Editing an antibody Fv against a DUF1330 domain-containing protein

The target was a DUF1330 domain-containing protein from the Bacteroidota/Chlorobiota group, or possibly one domain of it: MKNYIITQFIFLNEGKEEDFLQYEEAVLPLLKNHNGLLRWRIRPDKENIIHPAGDEQPFEIHIVYFDSKDDFLAYKNDPERLKHTGLAESAVKKIILIESEGTNRNEK

The starting Fv, numbered sequentially along each chain, was: VH: QVQLQQSGGGSVKPGGSLKLSCSASGFTVKNAYVSWVRQTPEKRLEWVASMIGKPVEFYPDTVKGRFTISRDTVKNIVYLQMSSLRSEDTAMYYCVRNLEDYSYWGQGTTVTVSS VL: DVLLTQTPLSLPVSLGEQASISCRSSQSLLDYFGFTYLEWYLQKPGQSPKLLIYKVSNRASGVPDRFSGSGSGTDFTLKISRVEAEDLGIYYCFQGRGLPFTFGGGTKLEIK

Folding the sequences together gives this model.
Amino acid sequence: MKNYIITQFIFLNEGKEEDFLQYEEAVLPLLKNHNGLLRWRIRPDKENIIHPAGDEQPFEIHIVYFDSKDDFLAYKNDPERLKHTGLAESAVKKIILIESEGTNRNEK
Amino acid sequence: QVQLQQSGGGSVKPGGSLKLSCSASGFTVKNAYVSWVRQTPEKRLEWVASMIGKPVEFYPDTVKGRFTISRDTVKNIVYLQMSSLRSEDTAMYYCVRNLEDYSYWGQGTTVTVSS
Amino acid sequence: DVLLTQTPLSLPVSLGEQASISCRSSQSLLDYFGFTYLEWYLQKPGQSPKLLIYKVSNRASGVPDRFSGSGSGTDFTLKISRVEAEDLGIYYCFQGRGLPFTFGGGTKLEIK
């Protein structure tokens, strides 16, 4: 069972969908090198978002599992991933982030 | 408790080499994210090396090719091997264990590079 | 490279007064994961740097609640609501979003 889980609601700047998909193509395959797993990648239809009301709709929702927080840090700081930061910065308007972790009883 | 006990360091002529050690307790260095940060005599902080995972090592251009971070997972020690040292490498060197929500810094090891 | 510019370089304050330190980044520090990788450190005289604030506004363990961080994008602020003698030293901001990882030039907090 994975010990560290990241859930992201990803909102894009208008017209930046192609740039974001290019970013994902470059960086998501790197997850497996760091004990990471993209468990869910969801592209919701507008009409299927019931709450909250308003005009904001996530472009994608990701649920990513890592074996440990150190594995997440390894992915985050991977130089191959960091090459593409400019594409994400340009495309992403905001992210709502939820982090969850399993408690490991062999920690002090 | 996490503790980082540093050793090594000293004075060396330009072009020389030194190996710094950082003995870790309270966590295992295998797969751990550990960095080296130096503080110049002007009190500026500079990141100089990181290692994490299996292993991924990374460095700023100022030290790439001259500095190597490594580890001994049996002795639980992280090393910084420095070669081709220059006067601008003179600094206090810290090993750092950082997990975003907390960090542990060693006590520092002075490296002086002078003629 | 991401340049972090701290202001002021020296900040004299009276004990009990509020202090405010600015850090400006040359690029946005928001990452794909939705974290903003901006940290604040305090180095007291004769000591190693100590983490105060991570991810803009979260206090590290053991840090008093008189310290608060705020900001977004490229502009960040550390506030100390009531300065105590133990708060003296050099404050650094740090970005971990992009290589090379960089620190600000430091702000020396001192009693006037």

All structures and effects described here were predicted by a model and have not been verified by measurement.

The first candidate carried heavy P55→R/light F33→Y. The starting design, which served as the current lead, could not be placed reliably on the target, so neither old residue had known contacts. With these edits, predicted binding got worse. The added charge and hydroxyl left the placement uncertain, and their effects could not be separated.

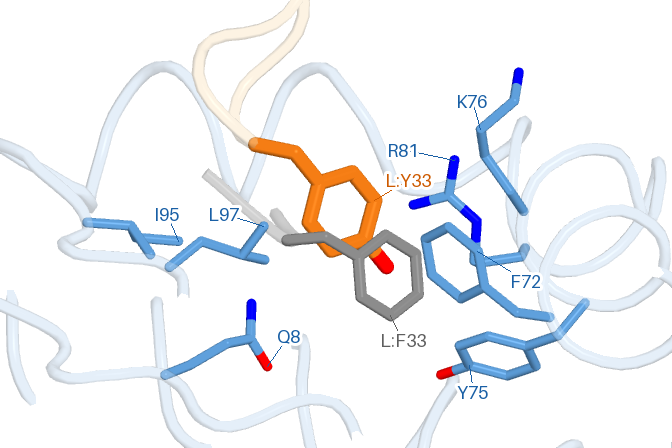
Light F33→Y, with the old side chain in gray, the new one in orange, and target residues including Q8, F72 and Y75 in blue. These views use one predicted model apiece and draw its polar contacts as dashes; the discussion ignores those that don't recur across predictions.

Light F101→W enlarged an aromatic residue in CDR-L3 whose partners were likewise unknown. The edit was predicted to be unfavorable for binding. No dependable pose emerged to show why the larger ring did worse.

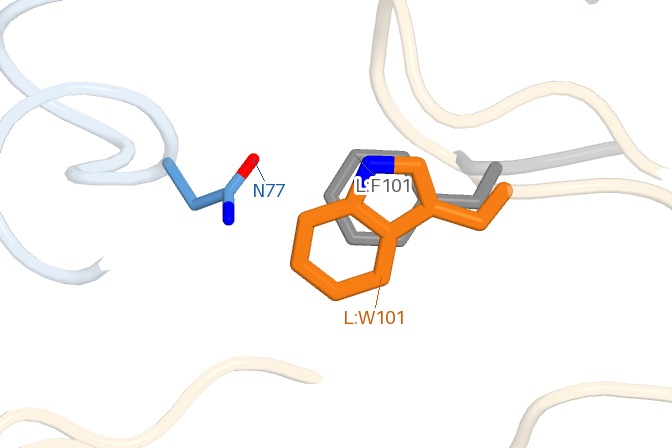
Light F101→W beside target N77.

Light F33→Y/F101→W combined the two aromatic edits in CDR-L1 and CDR-L3, again without known starting contacts. If tested, this candidate was expected to come out behind the current lead. Its position on the target remained unresolved, leaving no structural explanation.

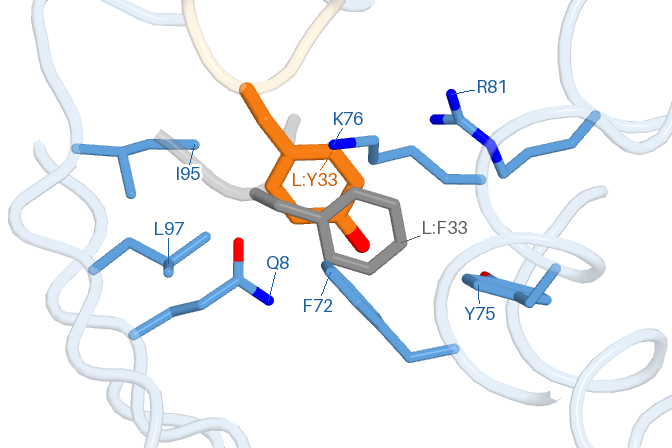
Light F33→Y near target Q8, F72, Y75 and R81.

Heavy G26→E/light F33→L put an acid in place of a CDR-H1 glycine and an aliphatic side chain in place of the CDR-L1 ring, neither of which had assigned partners. In terms of predicted binding, the pair made the Fv inferior to the current lead. The pose was still unreliable, and either edit could have been responsible.

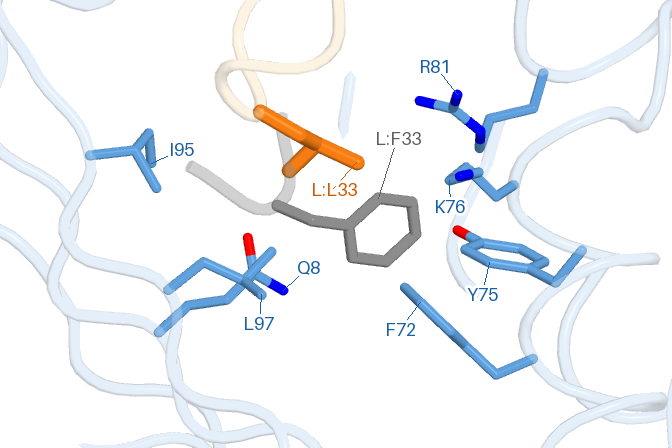
Light F33→L near target Q8, F72, Y75 and R81.

Light F33→Y was then made alone, adding just a hydroxyl to the unplaced ring. Modelled binding got worse. No contacts could be trusted, but the comparison showed that tyrosine carried a cost of its own here.

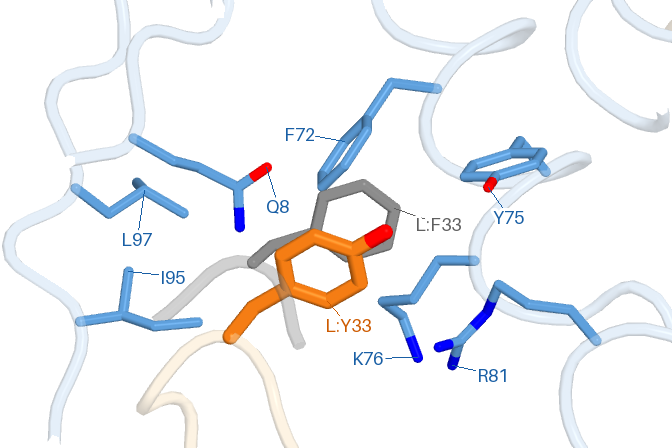
Light F33→Y with target Q8, F72, Y75 and K76.

Heavy P55→R, also alone, exchanged a rigid CDR-H2 proline of unknown contacts for a flexible, positive side chain. The edit was computed to be neutral for binding, and the pose stayed uncertain. Splitting the first candidate into its parts thus suggested that its loss had come from the tyrosine.

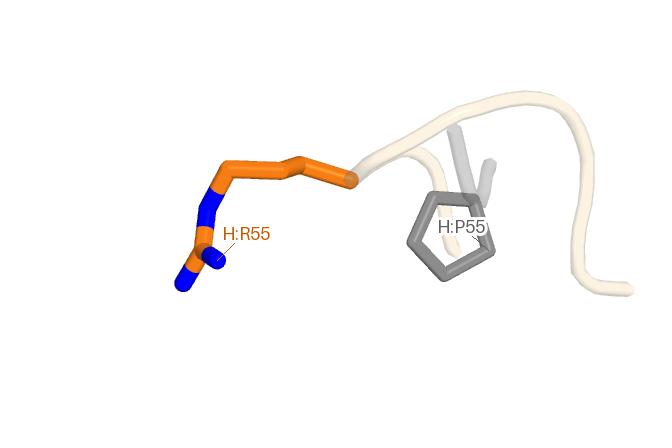
Heavy P55→R, with no target residue close enough to be drawn.

Heavy E100→P/D101→E altered two adjacent CDR-H3 acids with no established partners. In a binding test, this candidate was expected to fall behind the current lead. It gave no trustworthy pose. Proline removes a charge and restricts the backbone, while glutamate lengthens the neighboring acid, and either might have mattered.

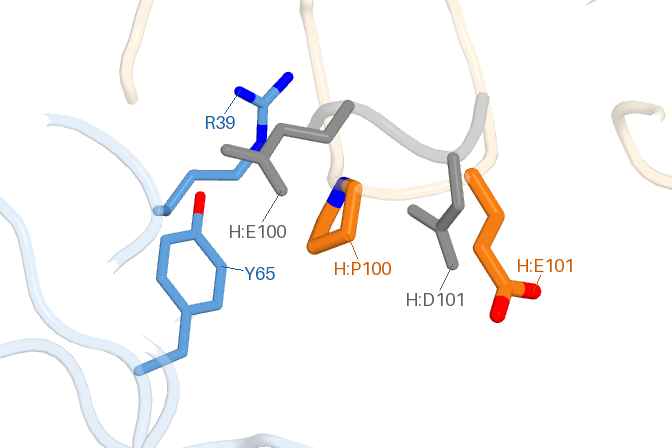
Heavy E100→P/D101→E near target R39 and Y65, with the old binder laid onto the new pose.

Light Y32→K/G34→K replaced a CDR-L1 ring and glycine, both without defined contacts, with lysines. This presumably made the Fv a poorer binder than the current lead. The placement was again too uncertain to explain the result, and the starting design stayed in place.

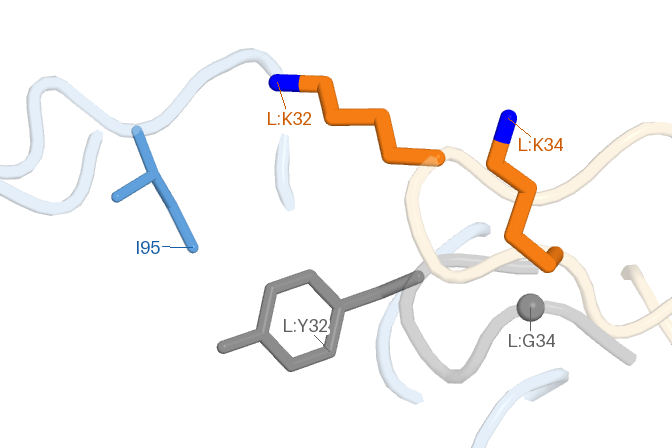
Light Y32→K/G34→K near target I95, with the old binder laid onto the new pose.

Light S28→K/F33→I changed two residues of the same loop, whose partners were still unknown. Predicted binding got better, and this candidate became the current lead. The model now gave a credible pose, with light K28 resting against target E89. Light I33 nestled against target F72, Y75, K76 and R81 and made a backbone hydrogen bond to target Q8. A compact, beta-branched hydrophobe may have fitted this partly aromatic site better than a ring or leucine, although the gain belonged to the pair.

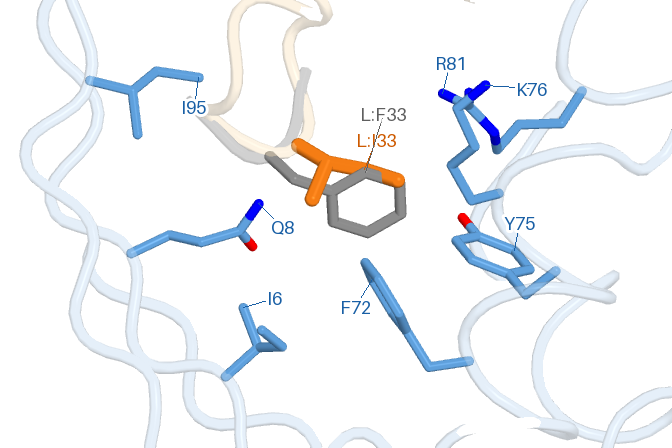
Light F33→I among target I6, Q8, F72, Y75, K76 and R81.

Heavy V56→T/F58→L edited two CDR-H2 residues that both leaned on target P79. The pair was predicted to be favorable for binding and was carried forward. Heavy L58 kept the proline contact, while heavy T56 had no stable partner. Elsewhere, heavy Y33 traded packing for a hydrogen bond at target N77, heavy L99 settled against target K69, and heavy I52 left target D78. The benefit may have come from this reseating of the heavy chain, but neither edit could be credited alone.

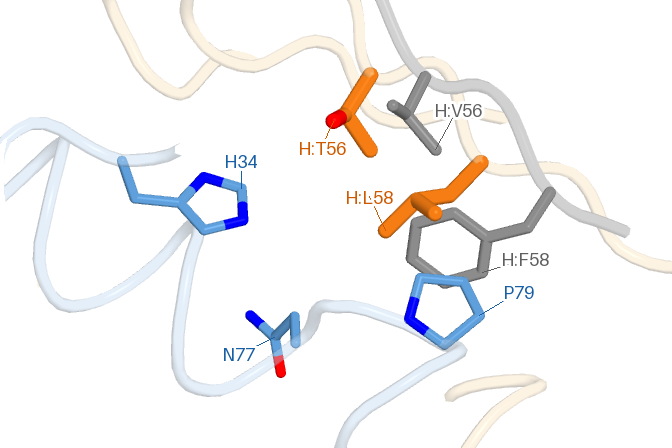
Heavy V56→T/F58→L near target H34, N77 and P79.

Light I33→Y replaced the isoleucine that, in the current lead, lay against target I6, F72 and Y75 and had a backbone hydrogen bond to target Q8. If tested, the candidate was expected to finish far behind. The tyrosine touched target Q8 and R81 and hydrogen-bonded to target Y23, but lost the hydrophobic contacts and the backbone bond. A new salt bridge from light R97 to target E89 did not make up the difference. The long, polar-tipped ring probably could not sit where isoleucine had.

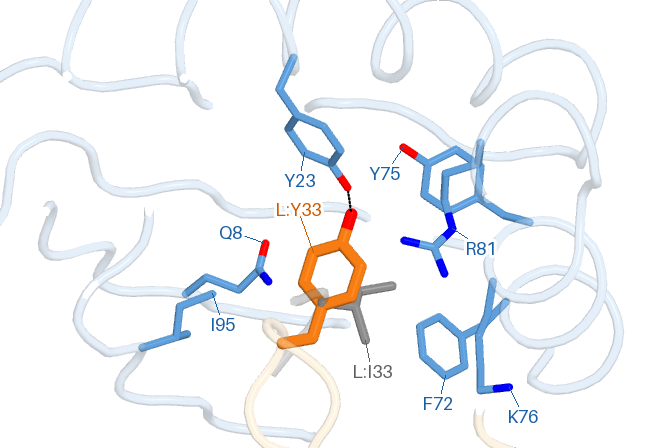
Light I33→Y among target Q8, Y23, F72, Y75 and R81.

Heavy Y33→F/light I33→Y repeated that edit and also removed a hydroxyl in CDR-H1. Heavy Y33 had touched target L73, with a hydrogen bond to target N77 and a backbone one to target D70. In terms of modelled binding, the Fv became far inferior to the current lead. It could no longer be placed reliably. Since the light edit was very costly alone, the share of the heavy edit remained unclear.

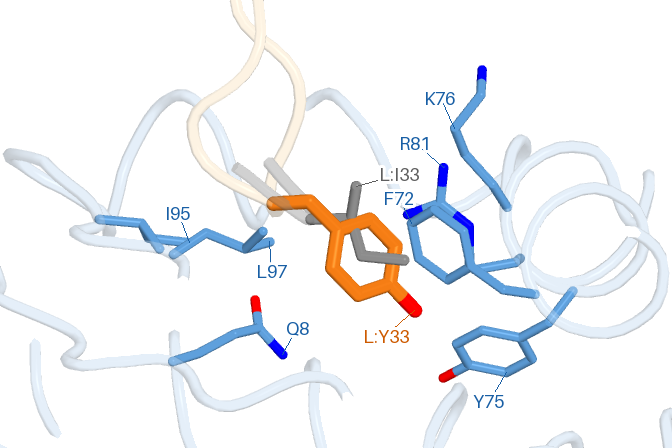
Light I33→Y with target Q8, F72, Y75 and L97.

Light R97→K shortened a basic CDR-L3 residue that only grazed target L82 and T85. Predicted binding stayed about where it was, and the edit was not kept. Lysine brushed the same residues, suggesting a peripheral position that accepted either base. Heavy L99 lost its packing against target K69 at no evident cost.

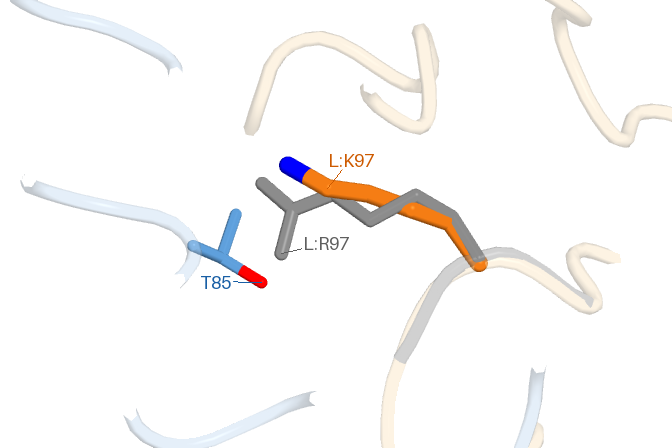
Light R97→K beside target T85.

Light K28→S/F101→W restored serine where lysine now just skimmed target E89, and enlarged the ring resting on target N77. The pair was predicted to be strongly unfavorable. Light S28 had no lasting contact, and light W101 still met target N77. However, heavy Y33 lost its hydrogen bond to that asparagine, and packing was lost between light I33 and target Y75 and between heavy L99 and target K69. Tryptophan may have displaced its neighbors, consistent with its earlier result alone, though losing the lysine could also have contributed.

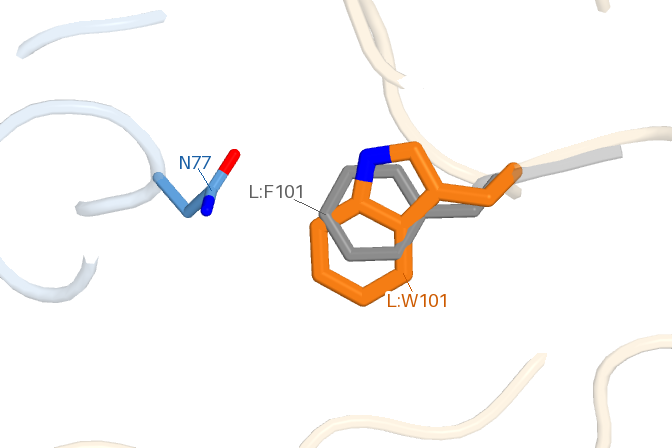
Light F101→W next to target N77.

Light D31→E/F101→L lengthened an acid that formed a salt bridge with target R81 and shrank the residue against target N77. In a test, this candidate was expected to trail the current lead by a wide margin. Light E31 kept the bridge, but light L101 made no consistent contact, and light I33 lost its backbone bond to target Q8. Leucine may have been too small, or the longer acid may have shifted CDR-L1.

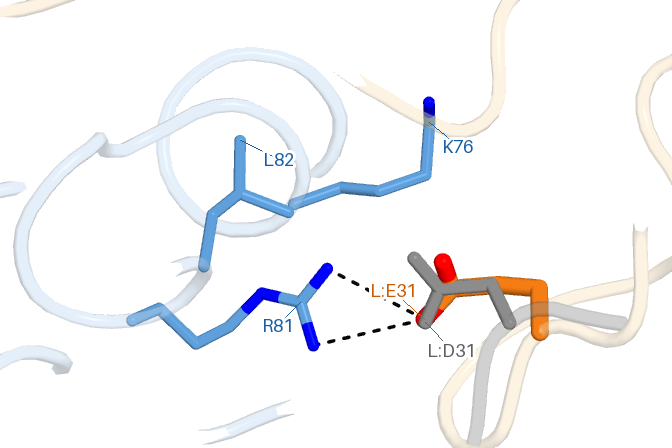
Light D31→E near target K76, R81 and L82.

Heavy N31→F/E100→D changed a residue in faint contact with target D70 and an acid lying against target K69 and L73. That acid formed a salt bridge with the lysine but also sat near the like charge of target E99. The edits presumably left binding on par with the current lead, and they were not kept. Heavy F31 remained marginal, while heavy D100 retained only packing against target K69. Losing an attraction and a repulsion together may have roughly cancelled out.

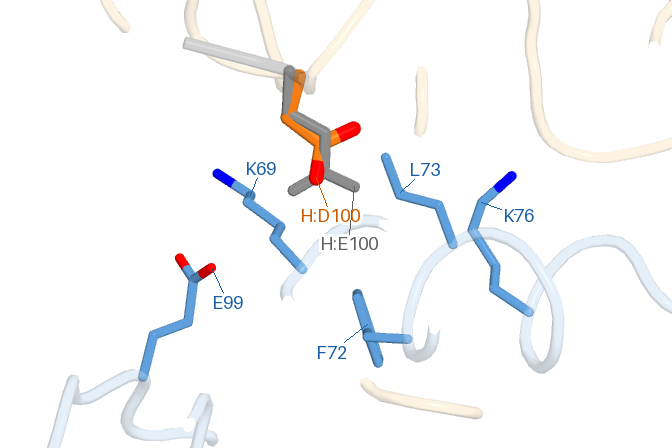
Heavy E100→D near target K69, L73 and E99.

Heavy E57→I replaced a CDR-H2 acid that had no persistent target contact. Predicted binding got better, and the candidate became the current lead. Isoleucine had no stable partner either, so direct contacts did not explain the gain. Nearby, heavy I52 reached target L73 and heavy K54 hydrogen-bonded to target N35, while heavy Y33 gave up its bond to target N77. The edit may have worked indirectly, by changing how the loop sat.

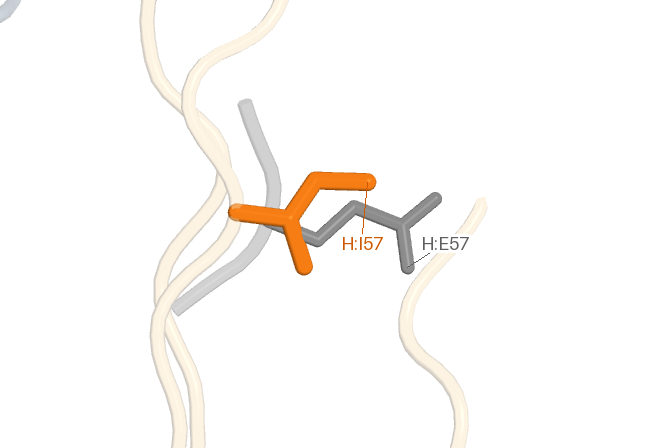
Heavy E57→I, with no target residue near enough to be drawn.

Light Y32→K/G34→A replaced a ring lying across target A88, E89 and V92 and a glycine just reaching target I95 and L97. The pair was computed to be highly unfavorable for binding. Light K32 only skimmed target K93, K94 and I95, while light A34 pressed against target L97. The salt bridges from light D31 to target R81 and from heavy E100 to target K69 disappeared, with heavy E100 turning to target K76. Losing the broad ring or the flexible glycine probably shifted the interface, and the new contacts did not compensate.

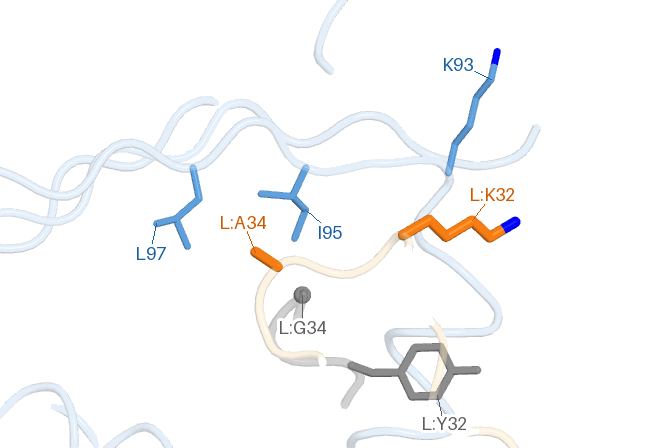
Light Y32→K/G34→A near target K93, I95 and L97, with the old binder laid onto the new pose.

The best design overall carried heavy V56→T/E57→I/F58→L and light S28→K/F33→I. It had a confidently modelled interface and was predicted to bind far better than the start. Its sequence was: VH: QVQLQQSGGGSVKPGGSLKLSCSASGFTVKNAYVSWVRQTPEKRLEWVASMIGKPTILYPDTVKGRFTISRDTVKNIVYLQMSSLRSEDTAMYYCVRNLEDYSYWGQGTTVTVSS VL: DVLLTQTPLSLPVSLGEQASISCRSSQKLLDYIGFTYLEWYLQKPGQSPKLLIYKVSNRASGVPDRFSGSGSGTDFTLKISRVEAEDLGIYYCFQGRGLPFTFGGGTKLEIK

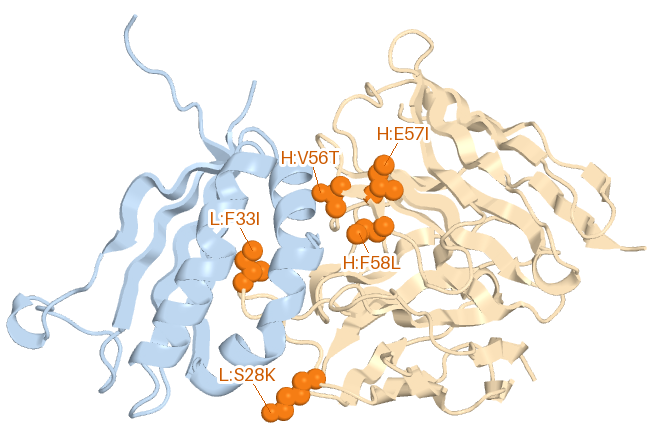
The whole final complex, with the target in pale blue, the binder in pale orange and the side chains that differ from the start as orange spheres.

Against this target, the predictions favored a closely fitted CDR-L1. That meant a compact hydrophobe at light 33 against target F72 and Y75, with its backbone bond to target Q8 intact. Around it, the favored loop kept tyrosine at light 32 over target A88, E89 and V92, glycine at light 34, and aspartate at light 31 paired with target R81. In CDR-L3, phenylalanine at light 101 was the preferred partner for target N77.

On the heavy chain, the favored design covered target L73, A74 and P79 with aromatic or aliphatic side chains at heavy 33, 52 and 58, and had isoleucine rather than glutamate at heavy 57. Complementary charges completed the modelled interface: heavy E100 and D101 met target K69, heavy R97 met target D70, and light K55 met target E99, although none was tested alone. The predictions argued against tyrosine at light 33 and tryptophan at light 101. From paired edits only, they also cautioned against lysine at light 32, replacing light G34, leucine at light 33 or 101, glutamate at light 31 and proline at heavy 100.